The binder covers a patch of a DUF503 domain-containing protein made of a helical face, two loops and the adjoining strand ends. The helical face is rich in basic side chains, while each loop carries a glutamate. The binder is an antibody Fv, with chains VH and VL.

Target sequence: MLTAELFFPENGSLKGKRMYLRRIRDQVTRHHGASFAEVGHQDLWQRSRVVLAVAASDLQVLEQAFDRLRAYLDSQEWVLTSCVTEVVDVDG

Starting design: VH: EVTLKESGPALVKPTQTLTLTCTFSGFSIPINLVSGGWIRQPPGKALEWLANIFWKDRKYYNPSLKNRLTISKDTSKNQVVLTMTNMDPVDTATYYCARIFLGAYVVWGQGTMVTVSS VL: DIQMTQSPSSLSASVGDRVTITCLASEDIGTLLAWYQQKPGKAPKLLIYAADELESGVPSRFSGSGSGTDYTLTISSLQPEDFATYYCQQYDDHPRTFGGGTKVEIK

Co-folded model of the target and the binder:
């Protein structure tokens, strides 16, 4: 699970933020196989906390997926202000 | 309301370097927070993307132009600047700057015609 | 690189006609597609972004649809001021790429 803090410096509306979040959801699902949810700052026009979730059977594969997701979020017109990863091991 | 205007020479000789400026007017946000790009259109032809610059100075260039392009911001003048080296007659086109918002080119300048000839 | 193929390259239609323009992407670009209108001697103007979102101030007779690789711009009732060339453009990846354009002529 990757939790990211995003800042949209030129956005002035909730609609604008919704369109950014829709783009993030679309790209992370299609290109990175991740599930997406906004989990914080829902009422702020310029900020969002989002969660990207991926599942893998191998820790190395999971870490590579997080690296690609971080690179994607950091390569766009918004600011990635923080990025925290968590691994949950599911008992069999 | 943000408006954009391109400026630069109308005529350039082959091998010279073209410098174009895009001036942002009527804006309420600092230009260092604005994303922009350059697009050109040869007479009677389709639009061709040249370069993008995002607010945190992340830059992307058309790879077919063999590193002839440089995009930058001049925050003291509210400008986005494009430099294109080694101009050739095939580079004759109208050059547009545009503001990027939500990924799309939401505001365009009127364009400036650049003719490359001896 | 993502190639964008527009069809038709030109069309003629009468005022009041329904006009459909198609754009094909060489790979899945999701909904990250914009449509621009360019009148002769003028700069392009954004009509639609995110494949189907109408830009503010654009008449409701314009609509967009599609996802994946196939996209359509529709003008439900063509007006004299809609004489223009229309371009699609993907913004899923760099380099940004445009379609070849569709010239709409009024009979």
């Amino acid at each position: 699970m990757l939790t990211a803090e995003l800042f949209f410096p030129e956005n002035g509306s909730l609609k604008g933020k919704r369109m950014y979040l829709r783009r993030i959801r679309d790209q992370v699902t299609r290109h990175h196989g991740a599930s997406f949810a906004e989990v914080g700052h829902q009422d702020l026009w310029q900020r969002s906390r989002v969660v990207l979730a991926v599942a893998a059977s191998d820790l190395q594969v999971l870490e590579q997926a997080f690296d690609r997701l971080r690179a994607y979020l950091d390569s766009q017109e918004w600011v990635l202000t923080s990025c925290v990863t968590e691994v949950v091991d599911v008992d069999g | 309301e943000v408006t954009l205007k391109e400026s630069g020479p109308a005529l350039v000789k082959p091998t010279q370097t073209l410098t174009l400026t895009c001036t942002f007017s009527g804006f309420s946000i600092p230009i260092n927070l604005v994303s922009g790009g350059w697009i050109r259109q040869p007479p009677g032809k389709a639009l061709e993307w040249l370069a993008n610059i995002f607010w945190k100075d992340r830059k992307y260039y058309n790879p077919s132009l063999k590193n002839r392009l440089t995009i930058s911001k001049d925050t003291s003048k509210n400008q986005v600047v494009l430099t294109m080296t080694n101009m050739d007659p095939v580079d004759t086109a109208t050059y547009y700057c545009a503001r990027i918002f939500l990924g799309a080119y939401v505001v365009w300048g009127q364009g400036t015609m650049v003719t490359v000839s001896s | 690189d993502i190639q964008m193929t527009q069809s038709p390259s030109s069309l003629s239609a009468s005022v009041g006609d329904r006009v459909t323009i198609t754009c094909l992407a060489s790979e899945d670009i999701g909904t990250l597609l914009a449509w621009y209108q360019q009148k002769p001697g003028k700069a392009p103007k954004l009509l639609i972004y995110a494949a189907d979102e109408l830009e503010s101030g654009v008449p409701s007779r314009f609509s967009g649809s599609g996802s994946g690789t196939d996209y359509t711009l529709t003008i439900s009732s063509l007006q004299p001021e809609d004489f223009a060339t229309y371009y699609c453009q993907q913004y899923d990846d760099h380099p940004r790429t445009f379609g070849g354009g569709t010239k709409v002529e009024i009979k």

Numbering runs sequentially along each chain, not by an antibody scheme. Every structure and outcome here comes from computation, not from an assay. Each candidate is built on the current lead, initially the starting design.

The first candidate is VL Asp92Ser. The aspartate forms a salt bridge with target Arg30 and hydrogen bonds with Gln27 and His31. Predicted affinity falls far below that of the current lead. No reliable pose emerges, but serine is probably too short to sustain this network, and it lacks the charge.

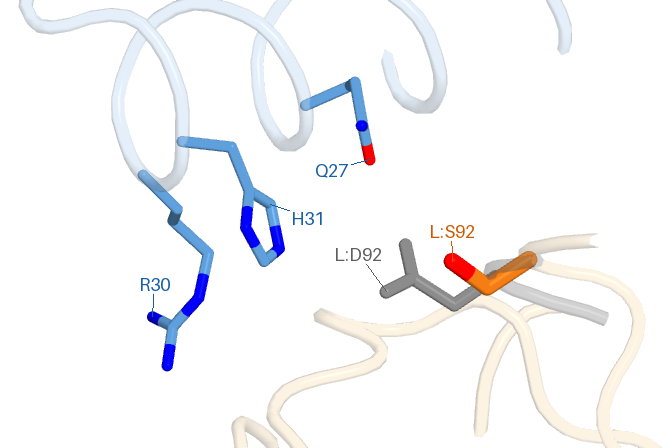
VL Asp92Ser, with the old side chain gray, the new one orange, and target Gln27, Arg30 and His31 blue. Dashes in these pictures mark polar contacts in a single prediction; the description keeps to bonds found in a majority of the models.

Next, VL Leu32His replaces a leucine resting against target Arg23 and Gln27, while VL Asp92Glu lengthens the acid that meets target Arg30. Adding both is expected to make binding much weaker. The binder cannot be placed with confidence, and neither change can be blamed alone.

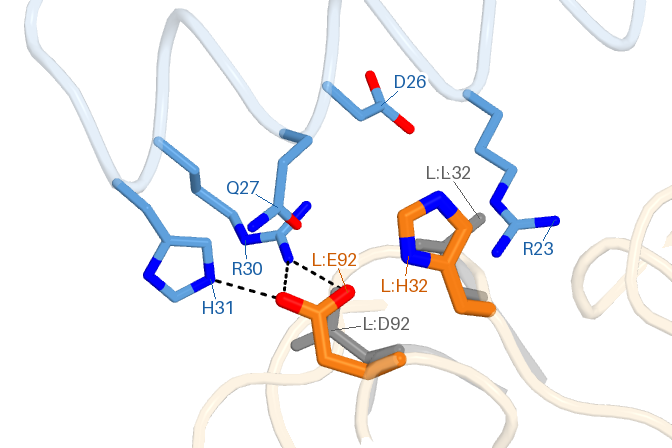
VL Leu32His and Asp92Glu with target Arg23, Gln27, Arg30 and His31.

VH Gly103His alters a CDR-H3 glycine whose backbone hydrogen-bonds to target Glu77. Carrying it, the modelled complex appears far less stable. The pose is uncertain; the loop may lack room for a side chain, or need a backbone shape that glycine adopts easily.

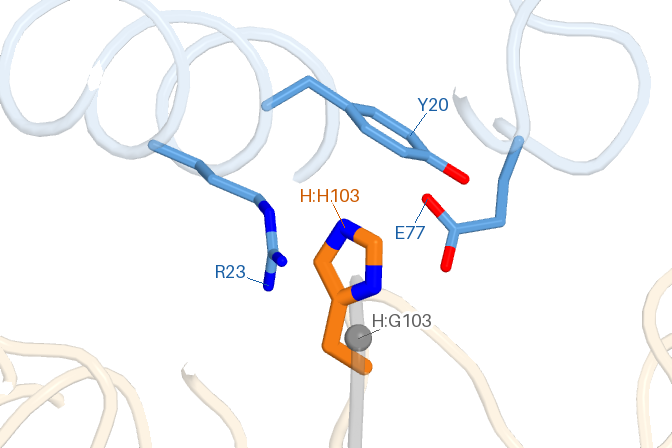
VH Gly103His with target Tyr20, Arg23 and Glu77.

VH Trp55Phe shrinks a CDR-H2 ring that lies against target Val79. The change is predicted to help binding, and this candidate becomes the current lead. Phenylalanine touches target Pro9, Glu77 and Trp78 as well as Val79, and VH Arg58 gains a hydrogen bond to the target Ser75 backbone. The smaller ring seems to settle more readily between the target's loops.

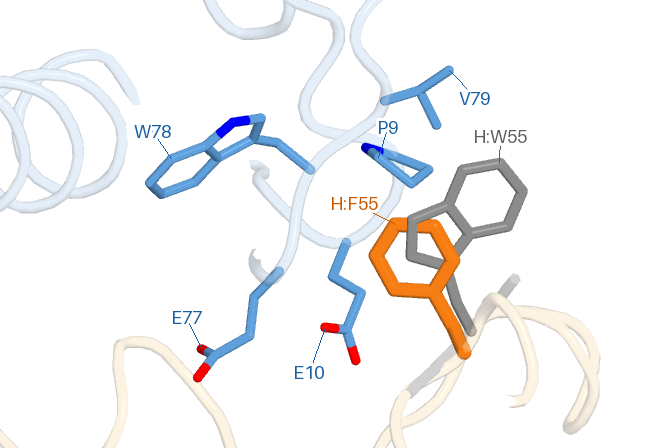
VH Trp55Phe with target Pro9, Glu77, Trp78 and Val79.

VH Ser35Arg replaces a CDR-H1 serine that only grazes target Glu10. Computed affinity is diminished. Arginine forms a salt bridge with Glu10 and hydrogen bonds to target Tyr20 and the Glu77 backbone, but hydrogen bonds from VH Arg58 to target Ser75 and VL Thr31 to target Asp26 disappear. Fitting the long side chain may cost more than its contacts return.

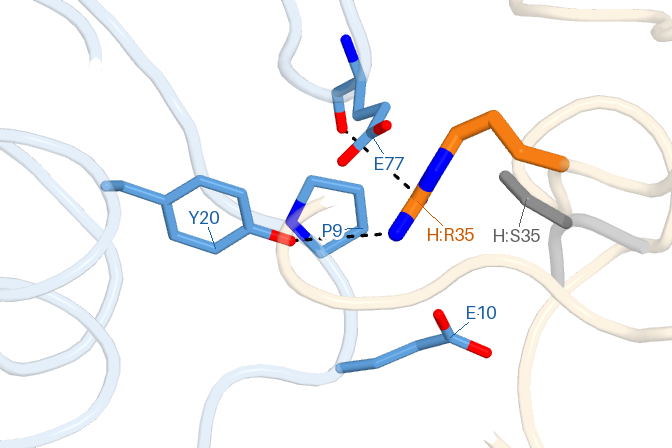
VH Ser35Arg with target Glu10, Tyr20 and Glu77.

VH Arg99Tyr comes with VL Glu53Leu. The arginine pairs with target Glu10; the glutamate pairs with target Lys15 and Arg22 and touches Met19. Together the changes are expected to weaken binding greatly. No dependable pose results. Losing complementary charges is a plausible cause, though the two effects cannot be separated.

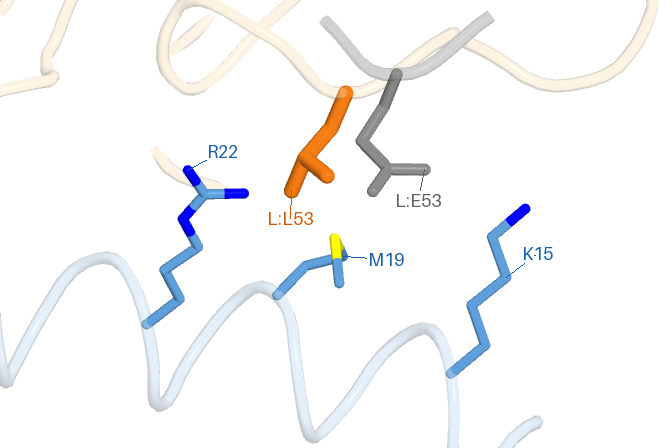
VL Glu53Leu with target Lys15, Met19 and Arg22.

VL Asp28Ser alters a CDR-L1 residue whose backbone hydrogen-bonds to target Arg30. The modelled complex appears about as stable as the current lead, which stays. Serine keeps the bond, suggesting that the acidic side chain matters little here.

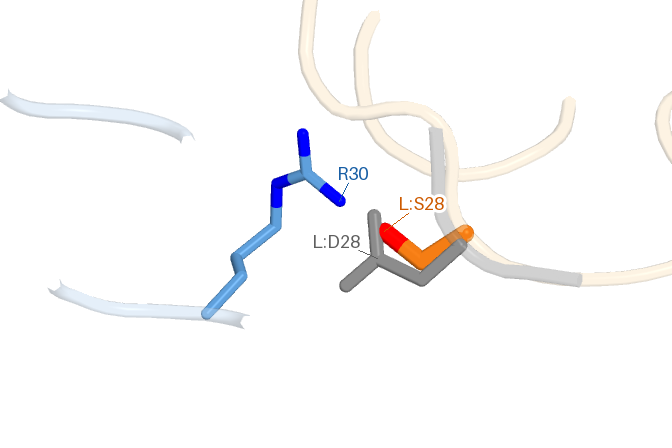
VL Asp28Ser with target Arg30.

VH Phe101Ser removes a CDR-H3 ring nestled against target Glu10, Asn11 and Tyr20. The change is predicted to hurt binding severely. Serine only brushes target Tyr20 and Glu77, and a new backbone hydrogen bond from VH Leu102 to Tyr20 apparently cannot replace the ring's broad contact.

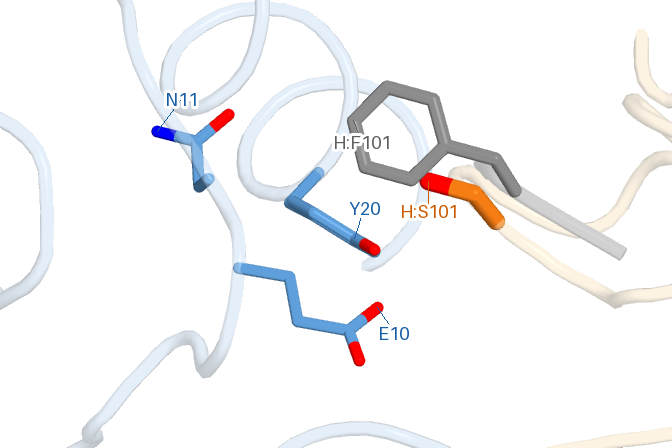
VH Phe101Ser with target Glu10, Asn11 and Tyr20.

VH Val34Arg replaces a CDR-H1 valine that scarcely reaches target Glu10. Predicted affinity improves, and the change joins VH Phe55 in the current lead. Arginine lies along Glu10 and forms a salt bridge with it, while VH Arg58 gains one with target Asp74. Arginine at VH 35 also reaches Glu10, so the benefit probably depends on placement as well as charge.

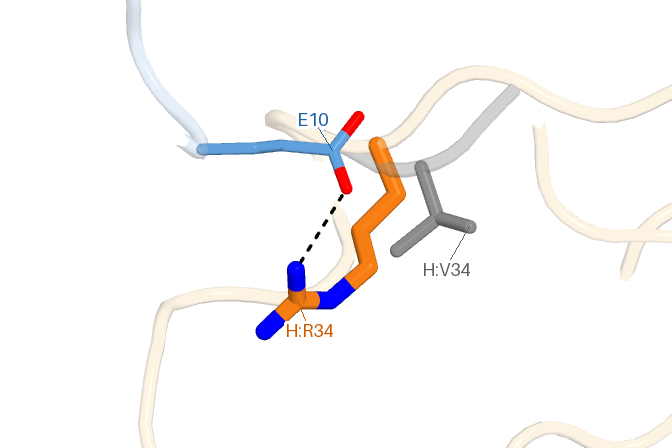
VH Val34Arg with target Glu10.

VH Ile100Glu is paired with VL Tyr49Pro. The isoleucine lightly touches target Glu10 and Glu77, and the framework tyrosine leans on target Met19. Adding the pair is expected to make binding far weaker. Without a trustworthy pose, two explanations remain open: repulsion among acids, or a framework distorted by proline.

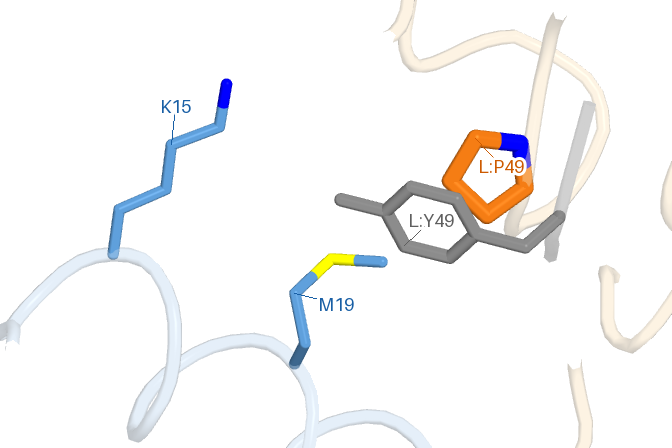
VL Tyr49Pro with target Lys15 and Met19.

VH Phe101Tyr and Gly103Pro alter the ring against target Glu10, Asn11 and Tyr20 and the glycine bonded to target Glu77. Carrying both, the modelled complex appears much less stable, and its pose is unresolved. Proline restricts the backbone and removes its amide hydrogen, which could explain this, but tyrosine's hydroxyl may contribute too.

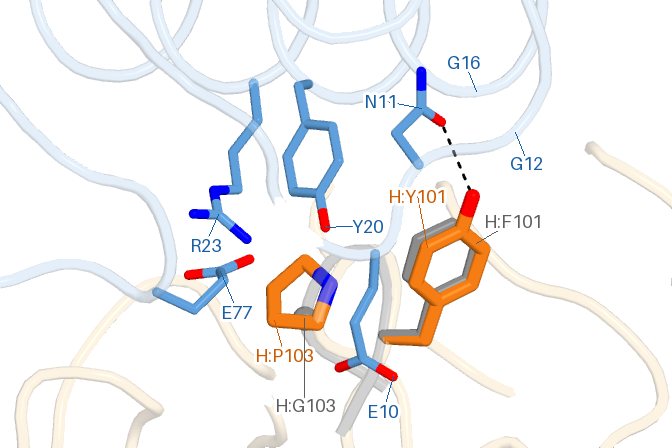
VH Phe101Tyr and Gly103Pro with target Glu10, Asn11, Tyr20 and Glu77.

VH Leu33Tyr enlarges a CDR-H1 residue in faint contact with target Pro9 and Glu10. The change is predicted to be roughly neutral and is not kept. Tyrosine rests on Pro9, a contact that seems to add little.

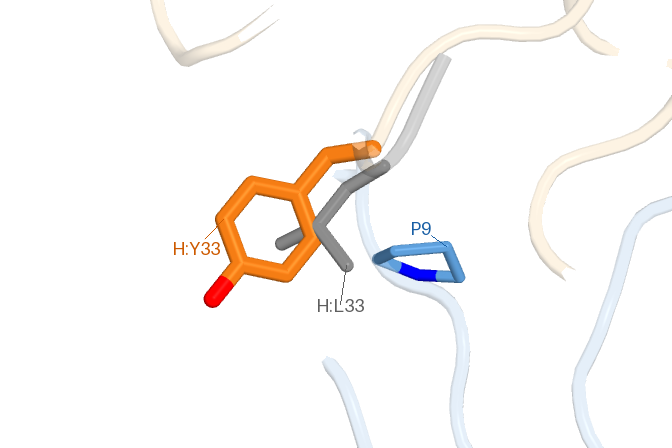
VH Leu33Tyr with target Pro9.

VH Leu33Phe replaces that same leucine, alongside VL Gly30Tyr, at a glycine that skims target Asp26 and Arg30. Computed affinity drops. The pose shifts: the tyrosine meets target His32 and Arg68 and bonds through its backbone to Gln27, while the phenylalanine hardly touches target Glu10. VH Arg58 loses its salt bridge. The added bulk may displace the binder, though neither change is tested alone.

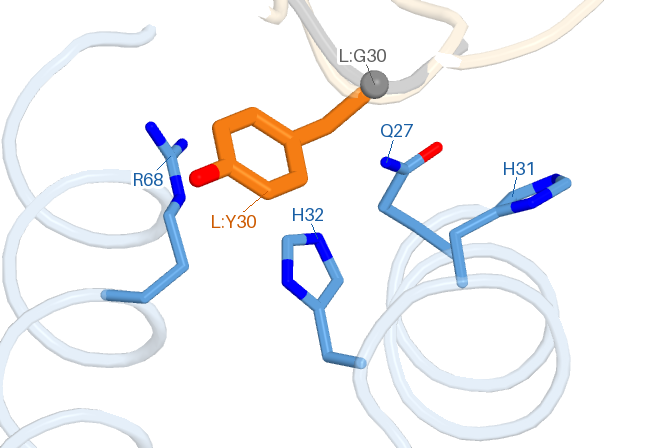
VL Gly30Tyr with target Gln27, His32 and Arg68, the old binder overlaid on the new pose.

VH Phe55Pro and Arg58Lys both lie in CDR-H2. The phenylalanine touches target Pro9 and Val79; the arginine pairs with target Asp74, bonds to its backbone and touches Ser75. Adding both is expected to tighten binding, and they enter the current lead. Proline sits against target Glu77 and Val79, while lysine hydrogen-bonds to the backbone of target Asp74, Gln76 and Trp78. A closer fit to this loop may outweigh the lost salt bridge, but the credit belongs to the pair.

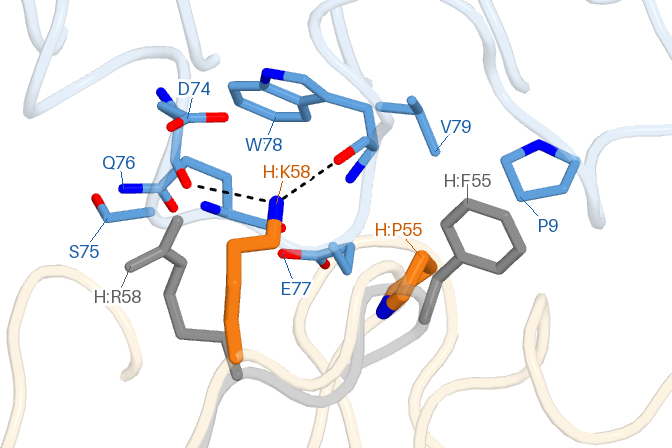
VH Phe55Pro and Arg58Lys with target Pro9 and Asp74 through Val79.

VL Tyr91Asn replaces a CDR-L3 ring in marginal contact with target Arg23 and Gln27. The modelled complex appears about as stable, so the current lead stands. Asparagine hydrogen-bonds to Arg23 through side chain and backbone, but VH Lys58 loses two bonds to the target backbone. Gains and losses may cancel.

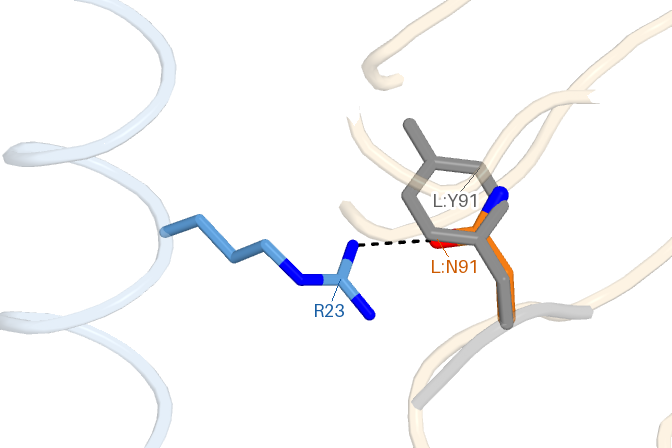
VL Tyr91Asn with target Arg23.

VH Phe54Arg is combined with VL Asp92Glu. The phenylalanine covers target Ser75, Gln76 and Glu77, and the aspartate holds target Gln27, Arg30 and His31. The changes are predicted to hurt binding badly, leaving no credible pose. Both candidates with VL Glu92 fare poorly, which casts suspicion on it without isolating it.

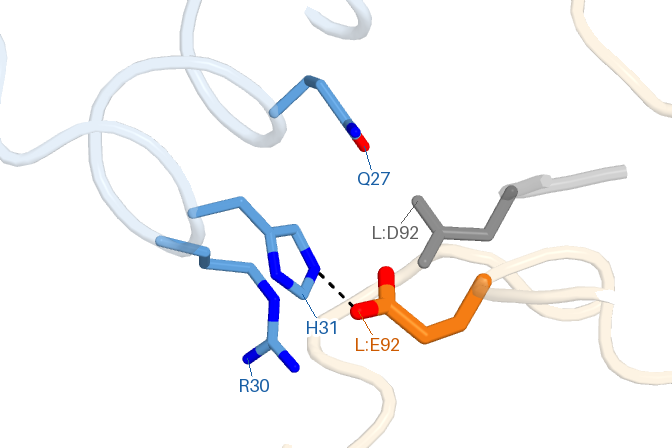
VL Asp92Glu with target Gln27, Arg30 and His31.

VL Tyr49Met replaces the framework ring lying against target Met19. Predicted affinity is essentially retained, and the change is not adopted. Methionine also contacts Met19, suggesting that a flexible nonpolar side chain can stand in for the ring.

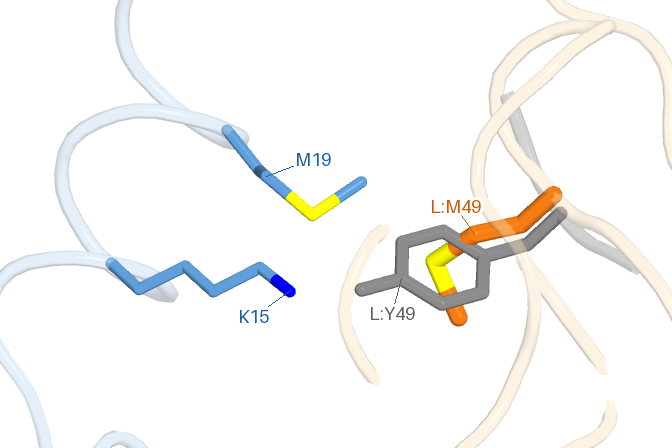
VL Tyr49Met with target Lys15 and Met19.

The best design overall carries VH Val34Arg, Trp55Pro (by way of phenylalanine) and Arg58Lys, with VL unchanged. It is predicted to bind far better than the start, and its interface is modelled with confidence.

Final design: VH: EVTLKESGPALVKPTQTLTLTCTFSGFSIPINLRSGGWIRQPPGKALEWLANIFPKDKKYYNPSLKNRLTISKDTSKNQVVLTMTNMDPVDTATYYCARIFLGAYVVWGQGTMVTVSS VL: DIQMTQSPSSLSASVGDRVTITCLASEDIGTLLAWYQQKPGKAPKLLIYAADELESGVPSRFSGSGSGTDYTLTISSLQPEDFATYYCQQYDDHPRTFGGGTKVEIK

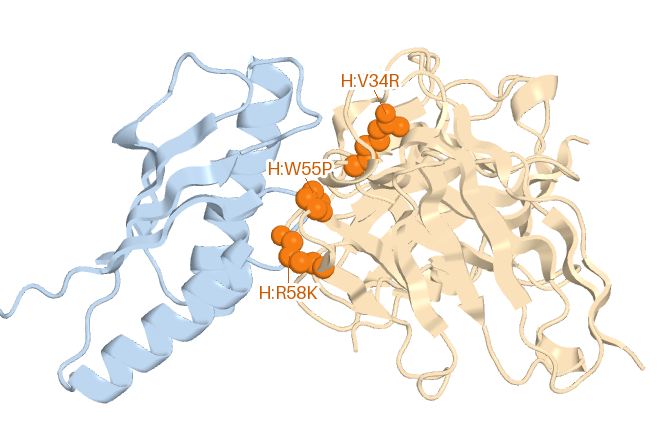
The whole final complex, with the target pale blue, the binder pale orange and side chains that differ from the start as orange spheres.

Around target Glu10, the predictions favor arginines at VH 34 and 99, a small residue at VH 35, and phenylalanine at VH 101 reaching across to target Tyr20. Along target Asp74 to Val79, they favor something smaller than tryptophan at VH 55, best of all proline together with lysine at VH 58, while VH Phe54 and Gly103 stay in place. On the helical face, they favor aspartate at VL 92 for target Gln27, Arg30 and His31, and tyrosine or methionine at VL 49 for target Met19, with VL Glu53 retained near target Lys15.

They argue against serine at VL 92 or VH 101, histidine at VH 103 and arginine at VH 35. Less certainly, because those changes come in pairs, they discourage lengthening VL Asp92, removing the charges at VH 99 and VL 53, adding bulk at VL 30, and placing proline at VH 103 or VL 49.